Researcher: The target is a C2 domain-containing protein from Mesangiospermae, possibly one domain of it: MPRGTLEVNLVNAKGLKNTEIFGKMDPYVVITCKKQQKKSTVATAMGSNPEWNESFVFGISDDVNELHVMIMDKDSGSKDDFVGELTIPLKTLFVEEKLPPMKYNVLRNKKYHGEIKLGLTFTPAVHNDRDLDFVGGWKESSSSYG

The starting minibinder is: EKYEVEANDNSLVLRLEDKDGEVQGVEVDDIKNLSKKQIRASARQMMDQFEQNDESFYDEKEMEELERKYEEAVEKYLQ

Modeller: Every structure and binding effect here is computed, not measured.

Researcher: The first design is p.Ser42Tyr/p.Asp48His, in the binder's first helix. Ser42 grazes the target's Leu99, Pro100 and Met102, while Asp48 makes a salt bridge with Lys91 and a hydrogen bond to Thr92. Would the complex be more or less stable?

Modeller: Much less stable, by prediction. Tyr42 reaches the target's Met102 and Lys103, and His48 lies against Pro89 and Lys91 without the salt bridge. The binder shifts and its third strand loses a backbone hydrogen bond to Lys103. Either mutation could be responsible. The starting design remains the template, our best so far.

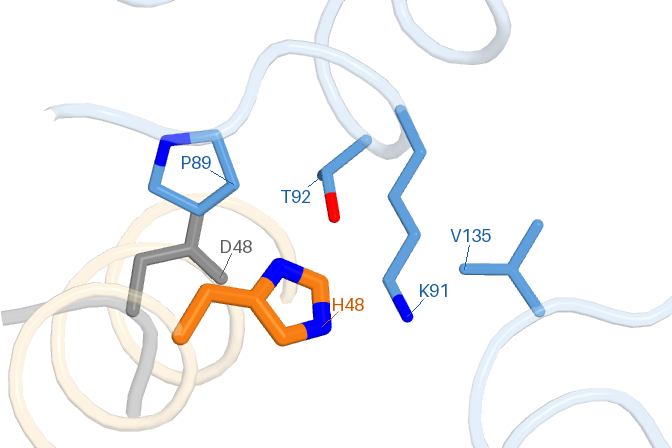
The p.Asp48His site, overlaid near target Pro89, Lys91 and Thr92, with the old side chain gray, the new one orange and target residues blue. Throughout, dashed lines are the polar contacts of just the one model drawn; a bond that most other predictions lack is treated as absent in the text.

Researcher: Glu27, on that strand, bonds backbone to backbone with the target's Lys103 and sits near the like-charged Glu115. True or false: p.Glu27Pro binds less tightly than the template.

Modeller: True, it is predicted to bind less tightly. Proline removes the charge but has no backbone NH to donate, and the bond to Lys103 disappears. New salt bridges elsewhere apparently cannot replace that strand pairing.

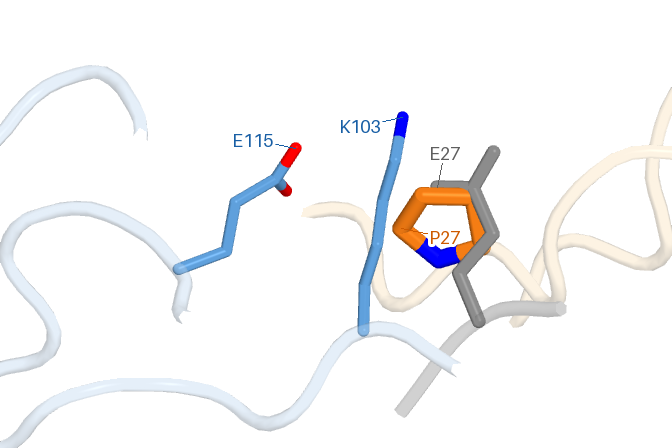
The p.Glu27Pro site beside target Lys103 and Glu115.

Researcher: Characterise p.Gln24Phe/p.Glu27Ser. On the same strand, Gln24 only brushes the target's Asn105 and Leu107.

Modeller: Improved binding is predicted, and this becomes the template. Phe24 rests against the target's Tyr112, while Ser27 keeps the backbone bond to Lys103 without putting a negative charge near Glu115. Either or both could help.

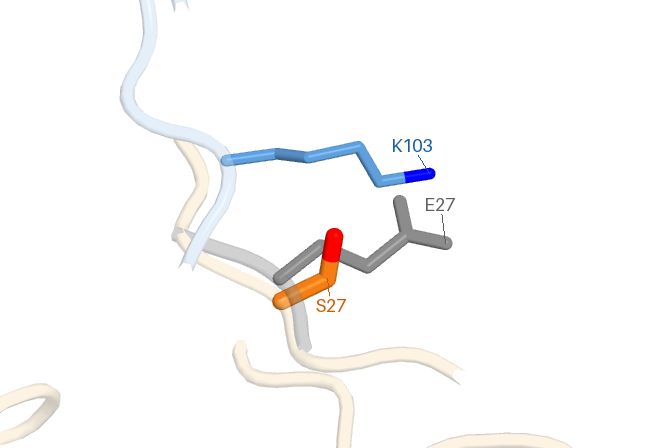
The p.Glu27Ser site beside target Lys103.

Researcher: Loop residue Asn33 has no lasting target contact. In the first helix, Gln49 bonds to the backbone of the target's Thr87 and touches Tyr104, and Gln52 touches Thr87 and Pro89. Does p.Asn33Lys/p.Gln49Val/p.Gln52Leu compromise binding?

Modeller: No, it roughly matches the template in the predictions and is not kept. Lys33 stays clear, Val49 meets Pro89 and Tyr104, and Leu52 keeps the old partners. Nonpolar packing, plus a new bond from the binder's Asn53 to Thr87, may offset the lost hydrogen bond.

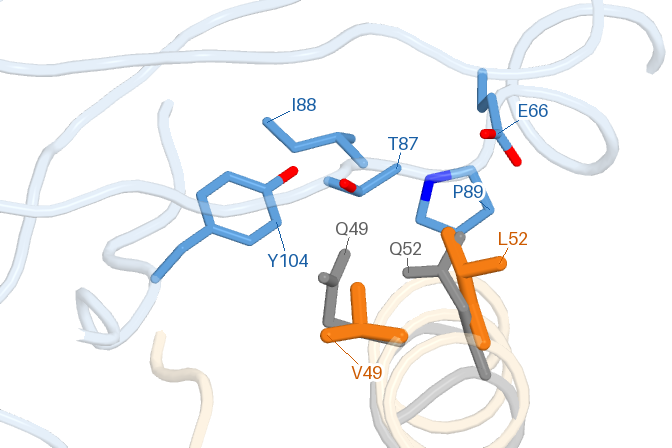
The p.Gln49Val/p.Gln52Leu sites near target Thr87, Pro89 and Tyr104.

Researcher: In this template, Ser42 lies against the target's Met102. Is p.Ser42Tyr alone likely to make the binder stickier?

Modeller: No, likely far less sticky. Tyr42 contacts Met102, Tyr104 and the Lys103 backbone, but the binder moves, and its Gly25 and Ser27 lose their backbone bonds to the target's Asn105 and Lys103. The ring seems to pry the strands apart, which could also account for the first design.

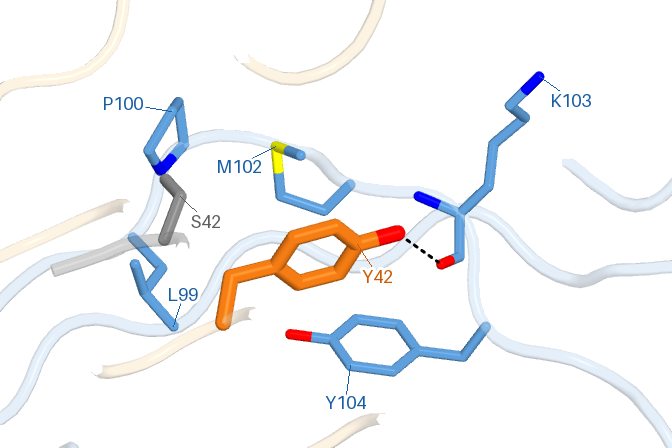
The p.Ser42Tyr site near target Met102, Lys103 and Tyr104.

Researcher: Its helix neighbour Ala41 sits against the target's Glu96. With p.Ala41Glu, would the complex be more or less stable?

Modeller: Far less stable, in the model, with no reliable bound arrangement. A longer, negative side chain probably both crowds and repels Glu96.

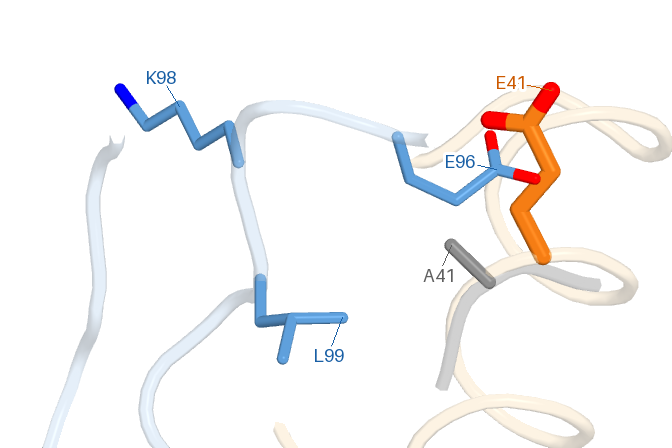
The p.Ala41Glu site, overlaid near target Glu96, Lys98 and Leu99.

Researcher: The binder's Phe24 touches the target's Tyr112, and Asn53, in the first helix, hydrogen-bonds to it. True or false: p.Phe24Leu/p.Asn53Phe binds less tightly than the template.

Modeller: False; predicted binding is roughly equal, and the template stands. Both new residues leave Tyr112 and just skim the area around Leu107, while the binder's Val23 gains a backbone bond to Asn105. The Tyr112 contacts therefore look dispensable.

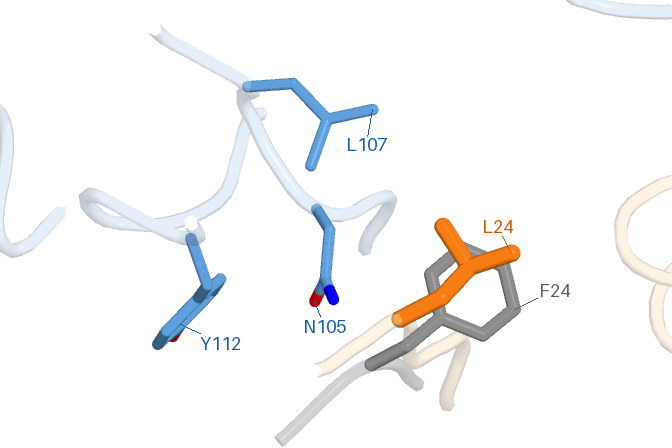
The p.Phe24Leu site near target Asn105, Leu107 and Tyr112.

Researcher: Characterise p.Met46Pro/p.Asn53Phe. Met46, within the first helix, contacts the target's Met102, and Asn53 has its bond to Tyr112.

Modeller: Severely impaired binding is predicted, and no convincing complex emerges. Since the previous design tolerates Phe53, suspicion falls on Pro46, which would disrupt the helix and remove methionine's packing.

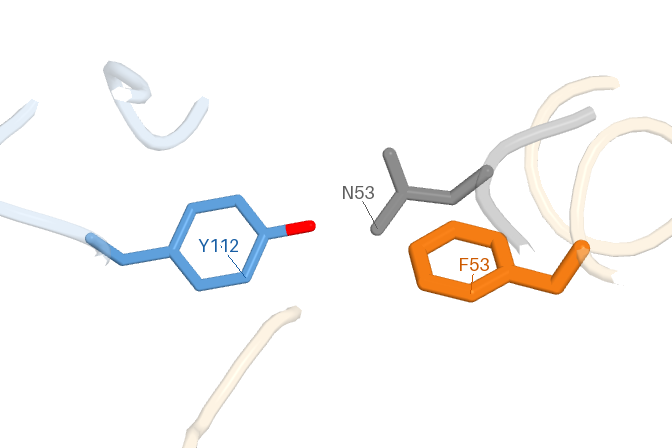
The p.Asn53Phe site, overlaid beside target Tyr112.

Researcher: Loop residue Leu34 leans on the target's Pro100, which the helix's Gln38 hardly reaches. Gln45 bonds to the Pro89 backbone and touches Leu99 and Met102. Does p.Leu34Asn/p.Gln38Arg/p.Gln45Ile compromise binding?

Modeller: Yes, heavily, by prediction, and the binder's placement is uncertain. Asn34 is less suited to nonpolar packing and Ile45 has no side-chain hydrogen bond to offer, but the three effects cannot be separated.

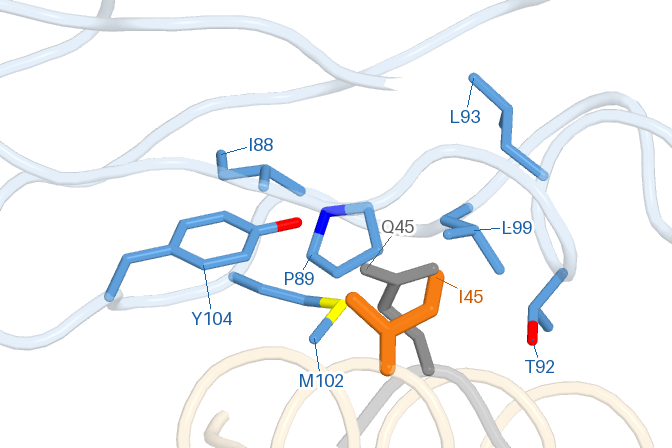
The p.Gln45Ile site near target Pro89, Leu99 and Met102.

Researcher: Is p.Ala41Val/p.Asn53Arg likely to make the binder stickier? These replace the residues touching the target's Glu96 and Tyr112.

Modeller: No, likely less sticky. Val41 still meets Glu96, Arg53 finds no stable partner, and the binder's Glu22 loses a salt bridge with Lys111. Branched valine may fit the helix less well than alanine, though the contacts don't single out a cause.

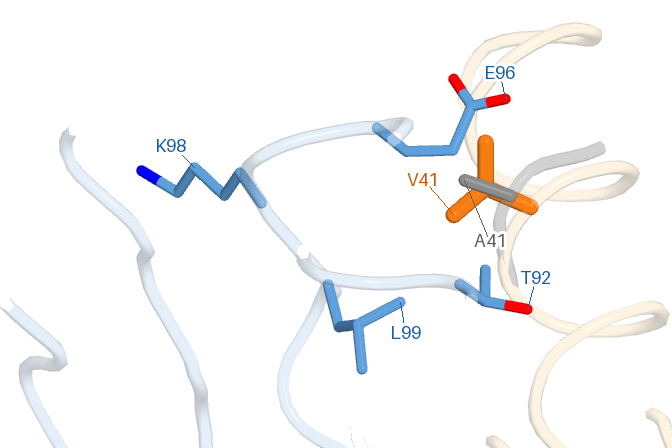
The p.Ala41Val site near target Thr92, Glu96 and Leu99.

Researcher: Take p.Leu34Glu/p.Gln45Arg/p.Gln49Lys. Leu34 covers the target's Pro100, Gln45 reaches Pro89, Leu99 and Met102, and Gln49 reaches Thr87 and Tyr104. More or less stable?

Modeller: The complex is predicted to be much less stable, with no trustworthy arrangement. All three mutations bring charge to largely nonpolar surface, where shedding water is probably costly. Their individual shares are unknown.

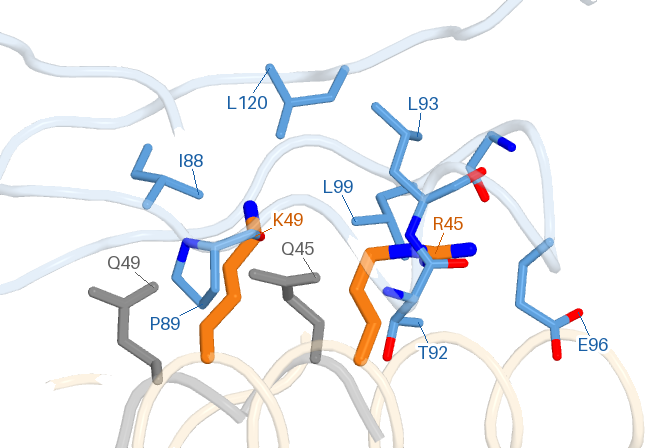
The p.Gln45Arg/p.Gln49Lys sites, overlaid near target Ile88, Pro89 and Leu99.

Researcher: Now p.Gln45His alone, replacing that glutamine between the target's Pro89, Leu99 and Met102. True or false: it binds less tightly than the template.

Modeller: False; it is predicted to bind more tightly and becomes the template. His45 gives up the Pro89 bond but nestles against Thr92, Leu99 and Met102 and hydrogen-bonds to Tyr104. A compact ring, likely uncharged, seems to suit a nonpolar hollow containing a polar partner.

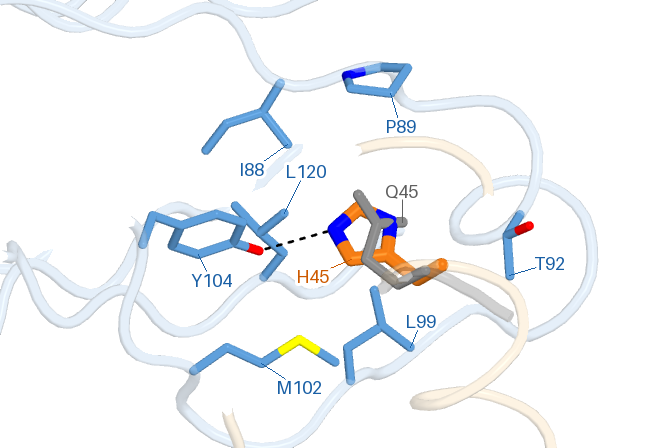
The p.Gln45His site among target Thr92, Leu99, Met102 and Tyr104.

Researcher: Characterise p.Asp18Asn. Asp18, in a binder loop, forms a salt bridge with the target's Lys111.

Modeller: Predicted binding is essentially unchanged, so the template stays. Asn18 makes no persistent contact. The salt bridge probably contributes little, as is common for pairs exposed to water.

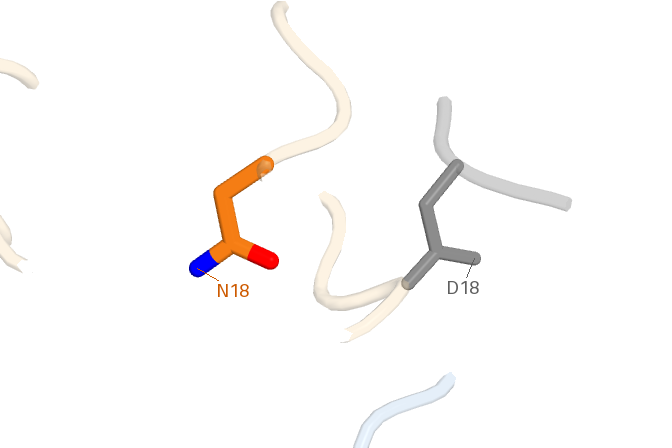
The p.Asp18Asn site in an overlay of the two binders.

Researcher: On the third strand, Val23 grazes the target's Leu107 and Lys110, and Ser27 pairs with Lys103. His45 occupies the hollow by Tyr104. Does p.Val23Ala/p.Ser27Thr/p.His45Arg compromise binding?

Modeller: Yes, the prediction is far poorer and gives no dependable complex. Arg45 is a plausible cause, being long and charged, and it appears in another design that fares as badly. Neither tests it alone.

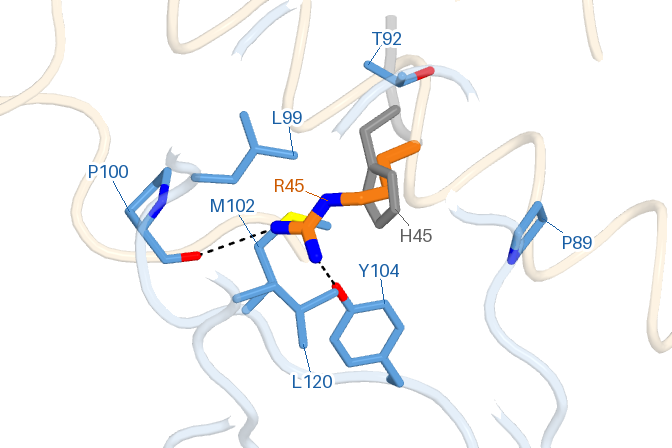
The p.His45Arg site near target Thr92, Leu99, Met102 and Tyr104.

Researcher: Ser42 now lightly touches the target's Leu99, Pro100 and Met102, and Met46 rests on Met102. Is p.Ser42Phe/p.Met46Trp likely to make the binder stickier?

Modeller: No, likely much less sticky. Phe42 contacts Leu99 and Pro100, but Trp46 finds no lasting partner. The binder shifts, losing Gly25's backbone bond to the target's Asn105 and Asp29's salt bridge with Lys103. This resembles the crowding suspected with Tyr42, although Trp46 may contribute.

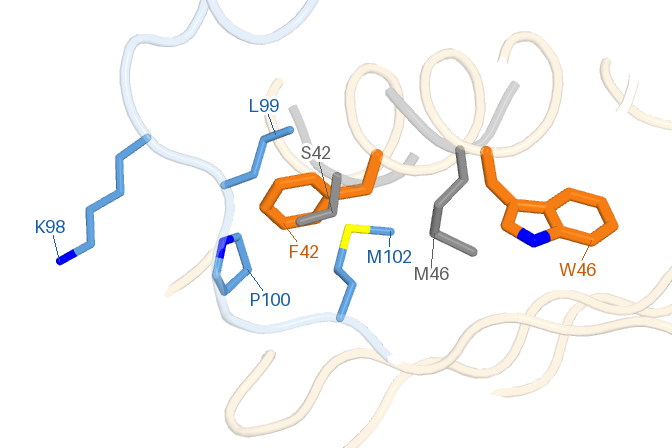
The p.Ser42Phe/p.Met46Trp sites near target Leu99, Pro100 and Met102.

Researcher: Val13, on the second strand, makes no regular target contact. Asp48 engages the target's Lys91 and Thr92, and Gln49 engages Thr87 and Tyr104. With p.Val13Ser/p.Asp48Glu/p.Gln49Met, would the complex be more or less stable?

Modeller: More stable, by prediction, making this the template. The binder shifts, and Ser13 stays off the target. Glu48 trades the salt bridge for hydrogen bonds to the Lys91 and Thr92 backbone, keeps one to Thr92's side chain, and touches Pro89. Met49 spreads over Ile88, Pro89 and Tyr104. Glutamate's reach and methionine's flexible nonpolar chain may both help, but neither is isolated.

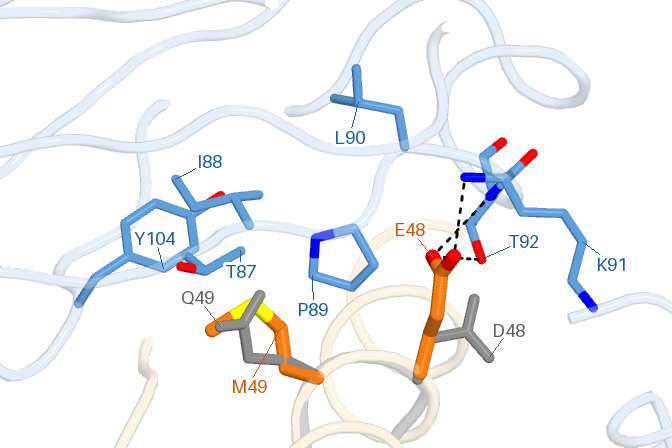
The p.Asp48Glu/p.Gln49Met sites, overlaid near target Ile88, Pro89, Lys91, Thr92 and Tyr104.

Researcher: Which design is best overall?

Modeller: That one, carrying p.Val13Ser/p.Gln24Phe/p.Glu27Ser/p.Gln45His/p.Asp48Glu/p.Gln49Met. It is predicted to bind far better than the start, with a confidently modelled interface: EKYEVEANDNSLSLRLEDKDGEVFGVSVDDIKNLSKKQIRASARHMMEMFEQNDESFYDEKEMEELERKYEEAVEKYLQ

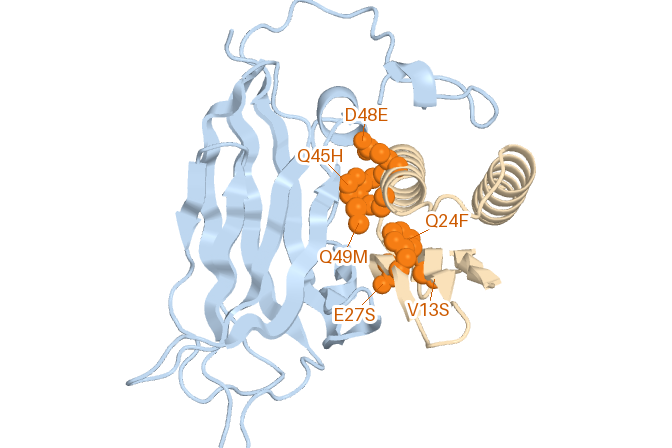
The whole final complex, with the target pale blue, the binder pale orange and side chains that differ from the start as orange spheres.

Researcher: What does this target want from a binder?

Modeller: The predictions favor a paired strand beside a closely fitting helix. On the strand, the binder's Gly25 and Ser27 bond to the backbone of the target's Asn105 and Lys103, and Asp29 pairs with Lys103's charge. Nonpolar Val26, Val28 and the loop's Leu34 cover the target's Pro100, Met102 and Tyr104.

On the helix, they favor small residues at 41 and 42 and histidine at 45, the only improvement traced to a single mutation. With less certainty, they favor glutamate at 48 for the target's Lys91 and Thr92, and methionine at 49 for Ile88, Pro89 and Tyr104. The binder's Arg44 supplies a positive partner for Glu96.

They disfavor proline in the pairing strand, tyrosine at 42 and acid at 41. Designs with several mutations also argue against other rings at 42, proline or tryptophan at 46, polar residues at 34 and positive charge at 45 or 49. The binder's contacts at 18, 24 and 53 appear more forgiving.